Q: The target is a DUF6075 family protein from Ruminococcus, and the binder is a nanobody.

Target: KMEIIFDSKRHEELFHKLIKKCKRVRADTISVMYLLALACYDEAQASQMFNFESNCICPENFNQPWQTSGSVRAIRLAFVLWNGYPTEEHQEKNNVYNIFGYSEWDKFFLQAIKLRFQI

Starting design: QLQLVESGGGLVQAGGSMRLSCAASGSGDVFMDGWHRQAPGKQRELVAAILSGVTDYDDSVKGRFTISRDNTKNTVYLQMNSLKVEDTAVYYCARIVLGSSTVPLYWGQGTQVTVSS

The two are predicted to dock like this:
Amino acid sequence: KMEIIFDSKRHEELFHKLIKKCKRVRADTISVMYLLALACYDEAQASQMFNFESNCICPENFNQPWQTSGSVRAIRLAFVLWNGYPTEEHQEKNNVYNIFGYSEWDKFFLQAIKLRFQI
Amino acid sequence: QLQLVESGGGLVQAGGSMRLSCAASGSGDVFMDGWHRQAPGKQRELVAAILSGVTDYDDSVKGRFTISRDNTKNTVYLQMNSLKVEDTAVYYCARIVLGSSTVPLYWGQGTQVTVSS
């Protein structure tokens, strides 16, 4: 079965709002919007991390007051799934190691990867 | 270059058990491993996946199949119990390497599992 699991109704509703902002909806945009909707409270926070006009990620906007260790992990995974490129500025050659194994959100991370690869 | 080699397939009677193995030849950072299957005339489908101890299963195999990983052997297993004729397929292991800049998806060559009634 290909049913998408969501953390909450808010997660699901924000996901659909973010998808509507995308001009092209492909596996990479779907996976990123799913993780941003998990990590962010609203469209304003998500728009800090993804520029919908230029269609690109915004790693320069980490370290905002609303961000927690959990939301940062989800956003980092989104960036990995977007272009396969972990940010080197955080000296995290193993930054993906620091994403998994820390929270109940790991099942949503697995869901995001399934969306990215359509599996 | 990463290589995935499946083994353990064959012929088994319905109700029986079988264990598939997938040996990976390369090392990587963090990866998601999965088993997929393709029955004749059907599309390849994900059967089970594992990432950092978190597992996910297709509804048709929940409770009967178990995916596991032995990091010391760089090997992924699929334990299949209570096999049904409908489980007959070529089984492929797959690996997504998350720490690579390209996030590549690798496939094994496949191993045939045939469940006879």
């Amino acid at each position: 079965k290909m049913e998408i699991i969501f953390d909450s109704k808010r997660h699901e509703e924000l996901f659909h709002k973010l998808i509507k902002k995308c001009k092209r909806v492909r596996a990479d945009t779907i996976s990123v919007m799913y993780l941003l909707a998990l990590a962010c409270y609203d469209e304003a926070q998500a728009s800090q991390m993804f520029n919908f006009e230029s269609n690109c990620i915004c790693p320069e906007n980490f370290n905002q007051p609303w961000q927690t260790s959990g939301s940062v992990r989800a956003i980092r995974l989104a960036f990995v799934l977007w272009n396969g490129y972990p940010t080197e500025e955080h000296q995290e050659k193993n930054n993906v190691y620091n994403i998994f194994g820390y929270s109940e959100w790991d099942k949503f991370f697995l869901q995001a990867i399934k969306l990215r690869f359509q599996i | 270059q990463l290589q995935l080699v499946e083994s353990g397939g064959g012929l088994v009677q319905a109700g029986g058990s079988m264990r598939l193995s997938c040996a990976a030849s390369g090392s990587g950072d963090v990866f998601m491993d999965g088993w997929h299957r393709q029955a004749p005339g059907k599309q390849r489908e994900l059967v089970a996946a594992i990432l950092s101890g978190v597992t996910d299963y297709d509804d048709s195999v929940k409770g009967r199949f178990t995916i596991s990983r032995d990091n010391t052997k760089n090997t992924v297993y699929l334990q299949m119990n209570s096999l049904k004729v409908e489980d007959t397929a070529v089984y492929y292991c797959a690996r997504i390497v998350l720490g690579s800049s390209t996030v590549p998806l690798y496939w094994g060559q496949g191993t045939q599992v045939t469940v006879s009634s």

How does this design sit?

A: Mostly against hydrophobic side chains. With each chain numbered sequentially, binder Val30, Met32 and Leu51 cover target Val96, Tyr97, Phe100, Leu110 and Ile113, while Ile96, Val103 and Leu105 of the binder's CDR3 loop surround target Phe117. All structures and binding effects here are computed predictions, not measurements.

Q: What does G53R do?

A: Binder Gly53, in CDR2, has no stable target contact. The change is expected to help and enters the baseline. Arginine finds no steady partner either, so the contacts don't explain the gain.

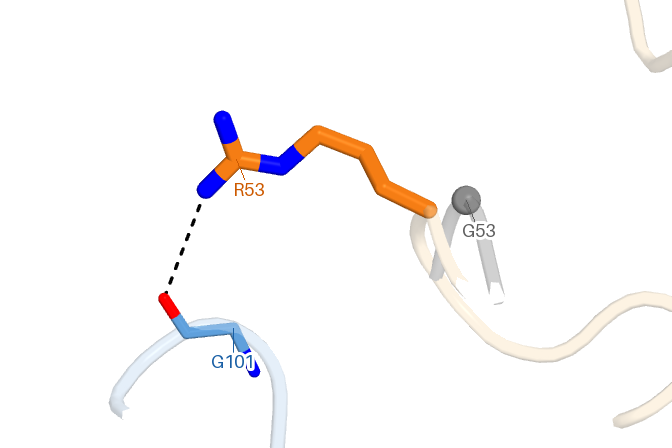
G53R beside target Gly101, with the old residue gray, the new orange and the target blue. The close-ups each come from a single predicted structure, whose polar contacts are dashed; the discussion ignores those that don't recur across predictions.

Q: And G99R, in CDR3?

A: Binder Gly99 only grazes target Val96. The predicted effect is neutral, so glycine stays. Arginine makes no lasting contact, and some packing on target Val96, Leu110 and Ile113 disappears.

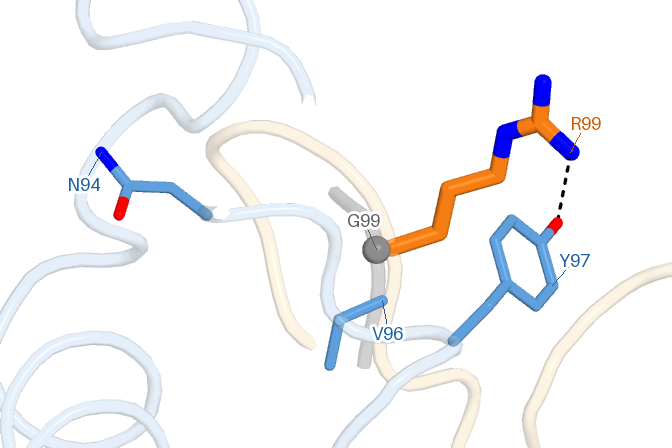
G99R with target Asn94, Val96 and Tyr97.

Q: How about M32L/V54K?

A: Binder Met32, in CDR1, rests on target Leu110 and Ile113; binder Val54, in CDR2, meets target Asp106, Lys107 and Leu110. This pair is expected to hurt badly, and no reliable pose emerges. Lysine might repel target Lys107, but neither change is isolated.

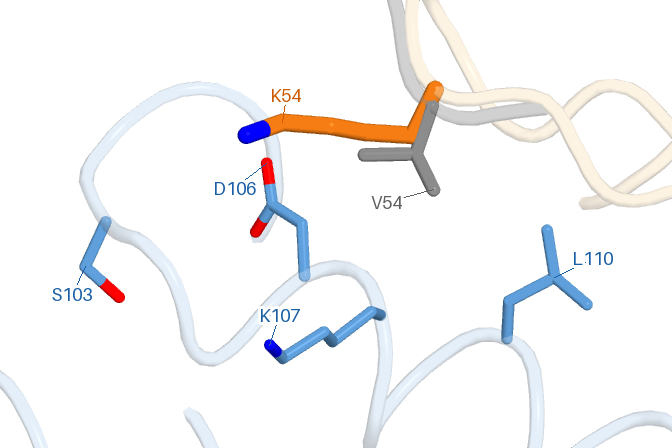
V54K overlaid on the baseline pose, with target Ser103, Asp106, Lys107 and Leu110.

Q: What happens with L105W?

A: Binder Leu105 lies against target Phe117. Tryptophan is expected to hurt greatly. It reaches target Phe117 and Ile119, but the pose shifts and binder Val30 loses its packing, suggesting the ring is too bulky.

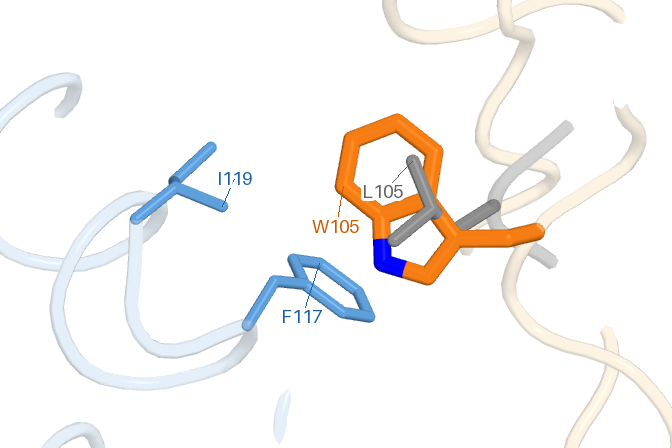
L105W with target Phe117 and Ile119.

Q: And M32L/I96L?

A: Binder Met32 touches target Leu110 and Ile113, and binder Ile96 touches target Phe117. Together the changes are expected to hurt severely, leaving no trustworthy pose. Both remain hydrophobic, so shape probably matters at one or both positions.

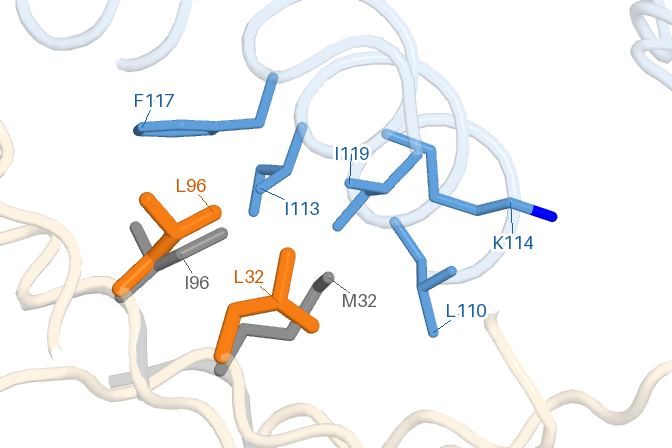
M32L/I96L overlaid on the baseline pose, with target Leu110, Ile113, Lys114, Phe117 and Ile119.

Q: What about M32A alone?

A: This shortens the side chain lying on target Leu110 and Ile113, and is expected to hurt a great deal. The binder shifts, its alanine meeting target Phe117 and its Val30 losing contact. Methionine's reach probably helps seat the binder.

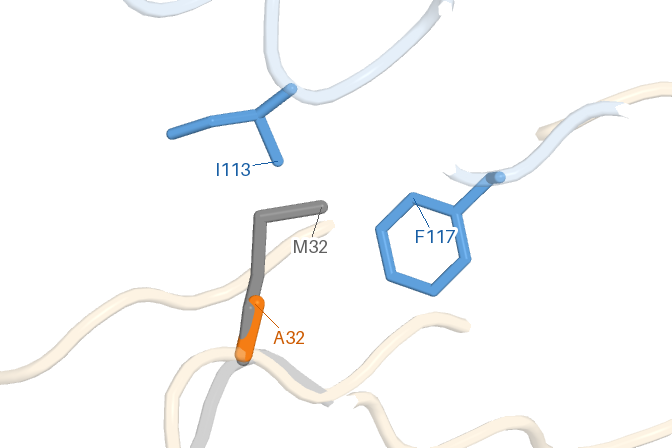
M32A with target Ile113 and Phe117, the old binder overlaid on the new pose.

Q: How does V30Y/S52Y fare?

A: Binder Val30, in CDR1, covers target Val96, Tyr97 and Phe100; binder Ser52, in CDR2, brushes target Phe100 and Gly101. The combination is expected to hurt sharply. Binder Tyr52 gains packing against target Tyr97, Phe100 and Gly101, but binder Tyr30 merely skims target Val96. The rings may compete for one patch.

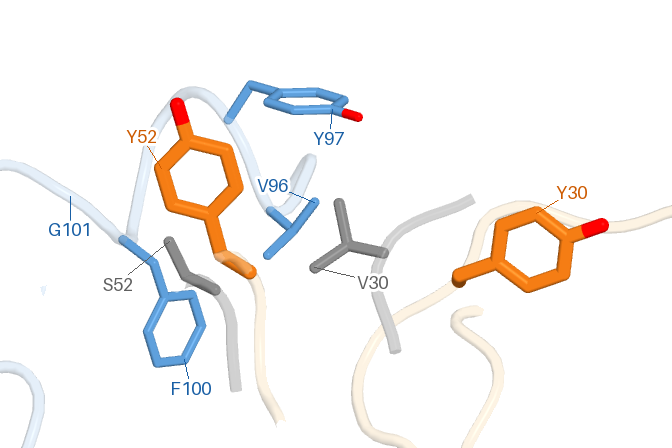
V30Y/S52Y with target Val96, Tyr97, Phe100 and Gly101.

Q: And F31L/T102R?

A: Neither binder Phe31, in CDR1, nor Thr102, in CDR3, touches the target consistently. These changes are expected to help, and the candidate becomes the baseline. In a shifted pose, binder Leu31 settles on target Val96 and Ile113, and binder Arg102 grazes target Asn83. Binder Val54 gains target Phe100, while binder Val30 loses its packing. Leucine plausibly suits this hydrophobic patch, though the credit can't be divided.

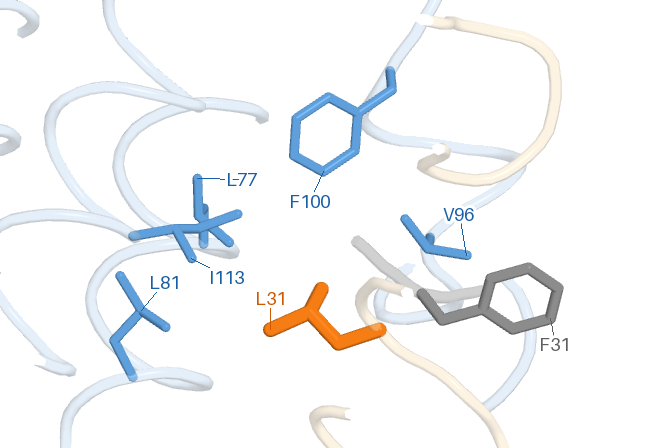
F31L with target Leu77, Leu81, Val96, Phe100 and Ile113.

Q: What does R53G/L105D do?

A: Binder Arg53 now hydrogen-bonds to target Tyr102 and the backbone of target Phe100; binder Leu105 still meets target Phe117. Replacing both is expected to hurt heavily. Neither new residue holds a contact, and the pose moves. Lost hydrogen bonds and a charge beside a hydrophobic ring could both contribute.

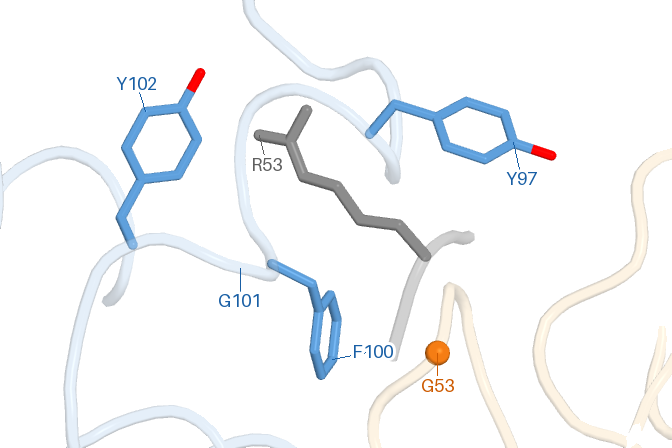
R53G with target Tyr97, Phe100, Gly101 and Tyr102.

Q: How about L31Y/L51F?

A: Binder Leu31 sits on target Val96 and Ile113, and binder Leu51, in CDR2, on target Phe100 and Leu110. The aromatic pair is expected to hurt badly. No dependable pose is found, perhaps because one or both rings overfill the space.

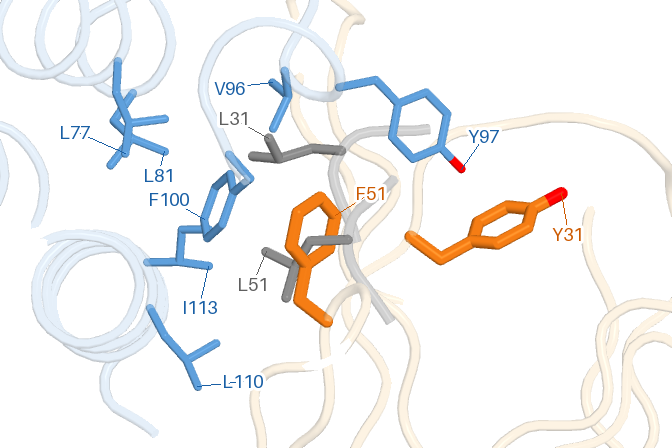
L31Y/L51F with target residues including Val96, Phe100, Leu110 and Ile113.

Q: And R53D/V103L?

A: Binder Arg53 bonds to target Phe100 and Tyr102, while binder Val103 contacts target Val80 and Phe117. This is expected to hurt. Leucine adds target Leu81, but aspartate has no steady partner, so the lost hydrogen bonds may outweigh the extra packing.

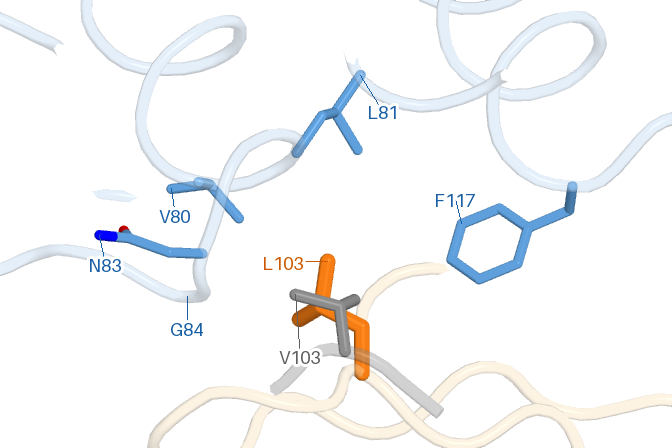
V103L with target Val80, Leu81, Asn83, Gly84 and Phe117.

Q: What happens with M32V/D56W?

A: Binder Met32 now rests on target Ile113, and binder Asp56, in CDR2, on target Leu110. The changes are expected to hurt. Both replacements keep those partners, but binder Leu31 loses target Ile113, possibly because the neighbouring packing is disturbed.

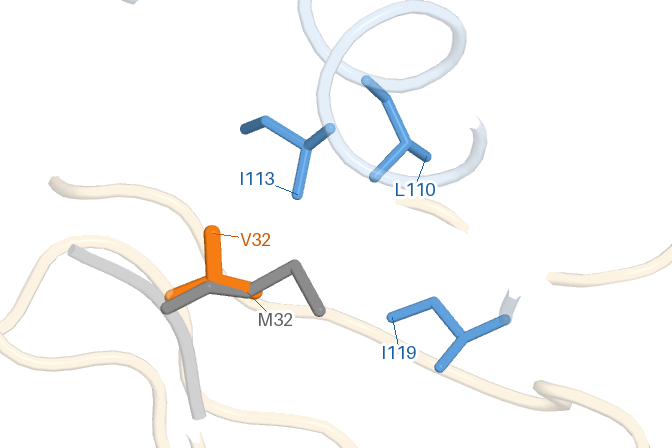
M32V with target Leu110, Ile113 and Ile119.

Q: And S100F, in CDR3?

A: Binder Ser100 lightly touches target Gly84 and Pro86. Phenylalanine here is expected to hurt. It packs against target Pro86 and Gln91, and binder Asp56 gains a salt bridge to target Lys114, but binder Val54 leaves target Phe100. That loss may count for more than the gains.

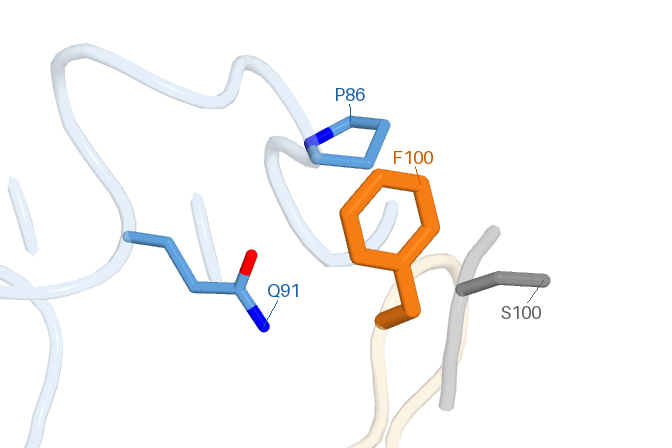
S100F with target Pro86 and Gln91.

Q: What about R102S?

A: Binder Arg102 only brushes target Asn83. Serine is expected to help and joins the baseline. Its backbone hydrogen-bonds to the backbone of target Asn83; the smaller side chain probably lets the loop approach.

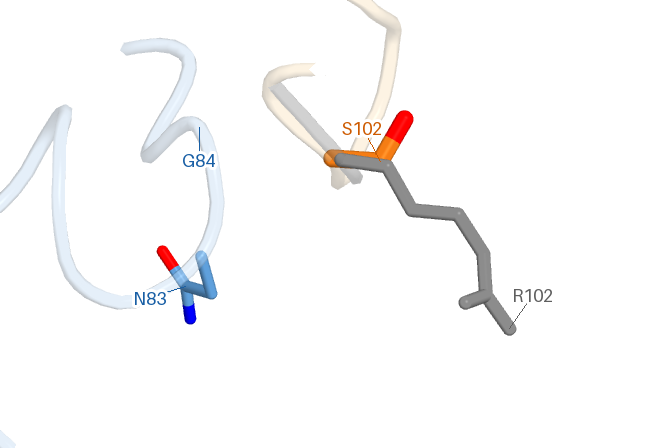
R102S with target Asn83 and Gly84.

Q: How does R53L fare?

A: In this baseline, binder Arg53 just skims target Tyr97, Phe100 and Gly101. The change is expected to hurt. Leucine makes no stable contact; a long polar side chain may suit this edge better, though the contacts say little.

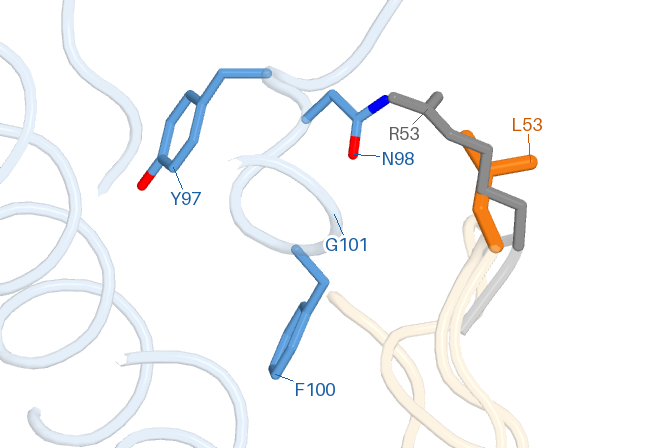
R53L with target Tyr97, Asn98, Phe100 and Gly101.

Q: And I96Y?

A: Binder Ile96 leans on target Phe117. Tyrosine is expected to hurt greatly. It touches target Phe117 and Ile119, but the pose shifts, costing binder Ser102 its hydrogen bond and binder Leu105 its packing. The ring likely crowds CDR3.

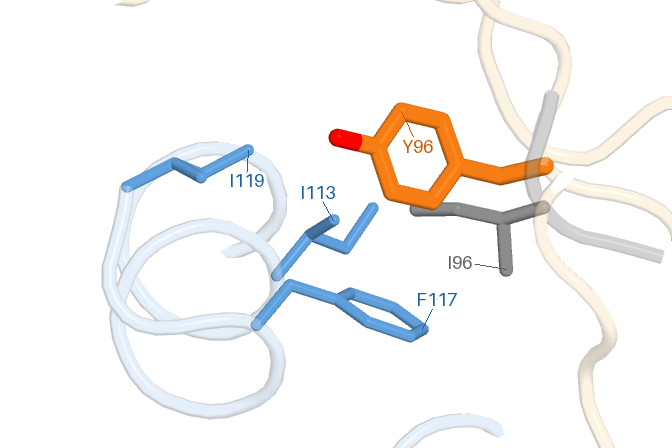
I96Y with target Ile113, Phe117 and Ile119.

Q: What does S52T do?

A: Binder Ser52 now lies against target Tyr97. Little difference is expected, and serine stays. Threonine keeps the same contact, its extra methyl apparently adding nothing.

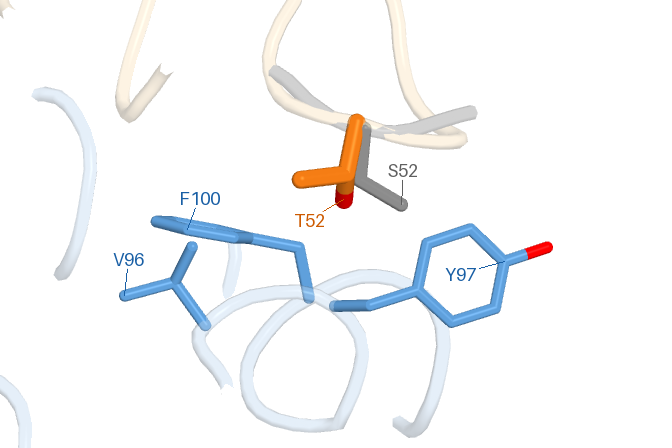
S52T with target Val96, Tyr97 and Phe100.

Q: And M32W?

A: Binder Met32 contacts target Ile113. The change is expected to hurt severely. Tryptophan reaches target Ile113 and Ile119, but binder Leu31 loses the former, and binder framework residues His36 and Trp107 lose the latter. It seems to displace its neighbours.

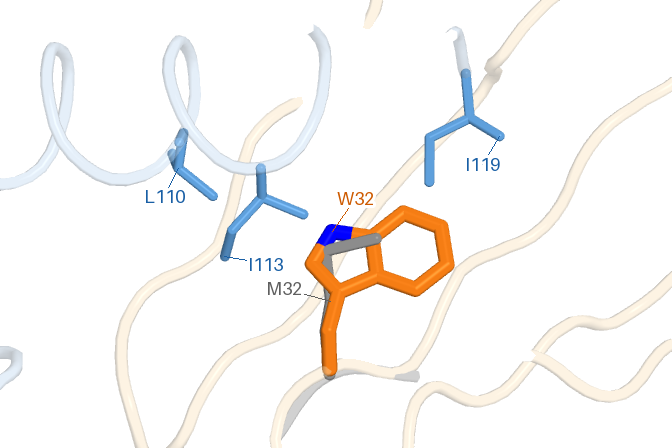
M32W with target Leu110, Ile113 and Ile119.

Q: Which candidate is best overall?

A: The one carrying F31L/G53R/T102S relative to the start. It is predicted to be far better than the starting design, with a confidently modelled interface.

Its sequence: QLQLVESGGGLVQAGGSMRLSCAASGSGDVLMDGWHRQAPGKQRELVAAILSRVTDYDDSVKGRFTISRDNTKNTVYLQMNSLKVEDTAVYYCARIVLGSSSVPLYWGQGTQVTVSS

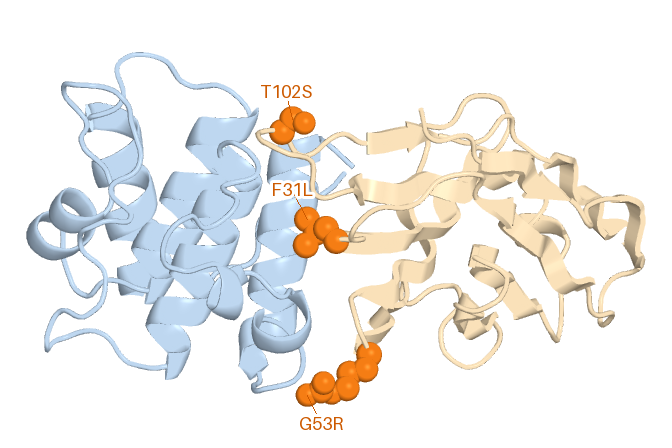
The final complex, target pale blue and binder pale orange, with side chains that differ from the start as orange spheres.

Q: What does this target want from a binder?

A: The predictions favor medium-sized hydrophobic side chains at the core. Binder Leu31, Met32, Leu51 and Val54 cover target Phe100 and Ile113; binder Ile96, Val103 and Leu105 surround target Phe117; and binder His36 and Trp107 meet target Ile119. At the edges, they favor binder Arg53, for unclear reasons, and a small Ser102 whose backbone bonds to target Asn83.

They disfavor large aromatics at binder positions 32, 96 and 105, and every candidate replacing Met32 fares worse. Charges at binder positions 54 and 105 also look risky, though each appears only alongside another change. Extra contacts tend not to pay when they disturb the existing packing.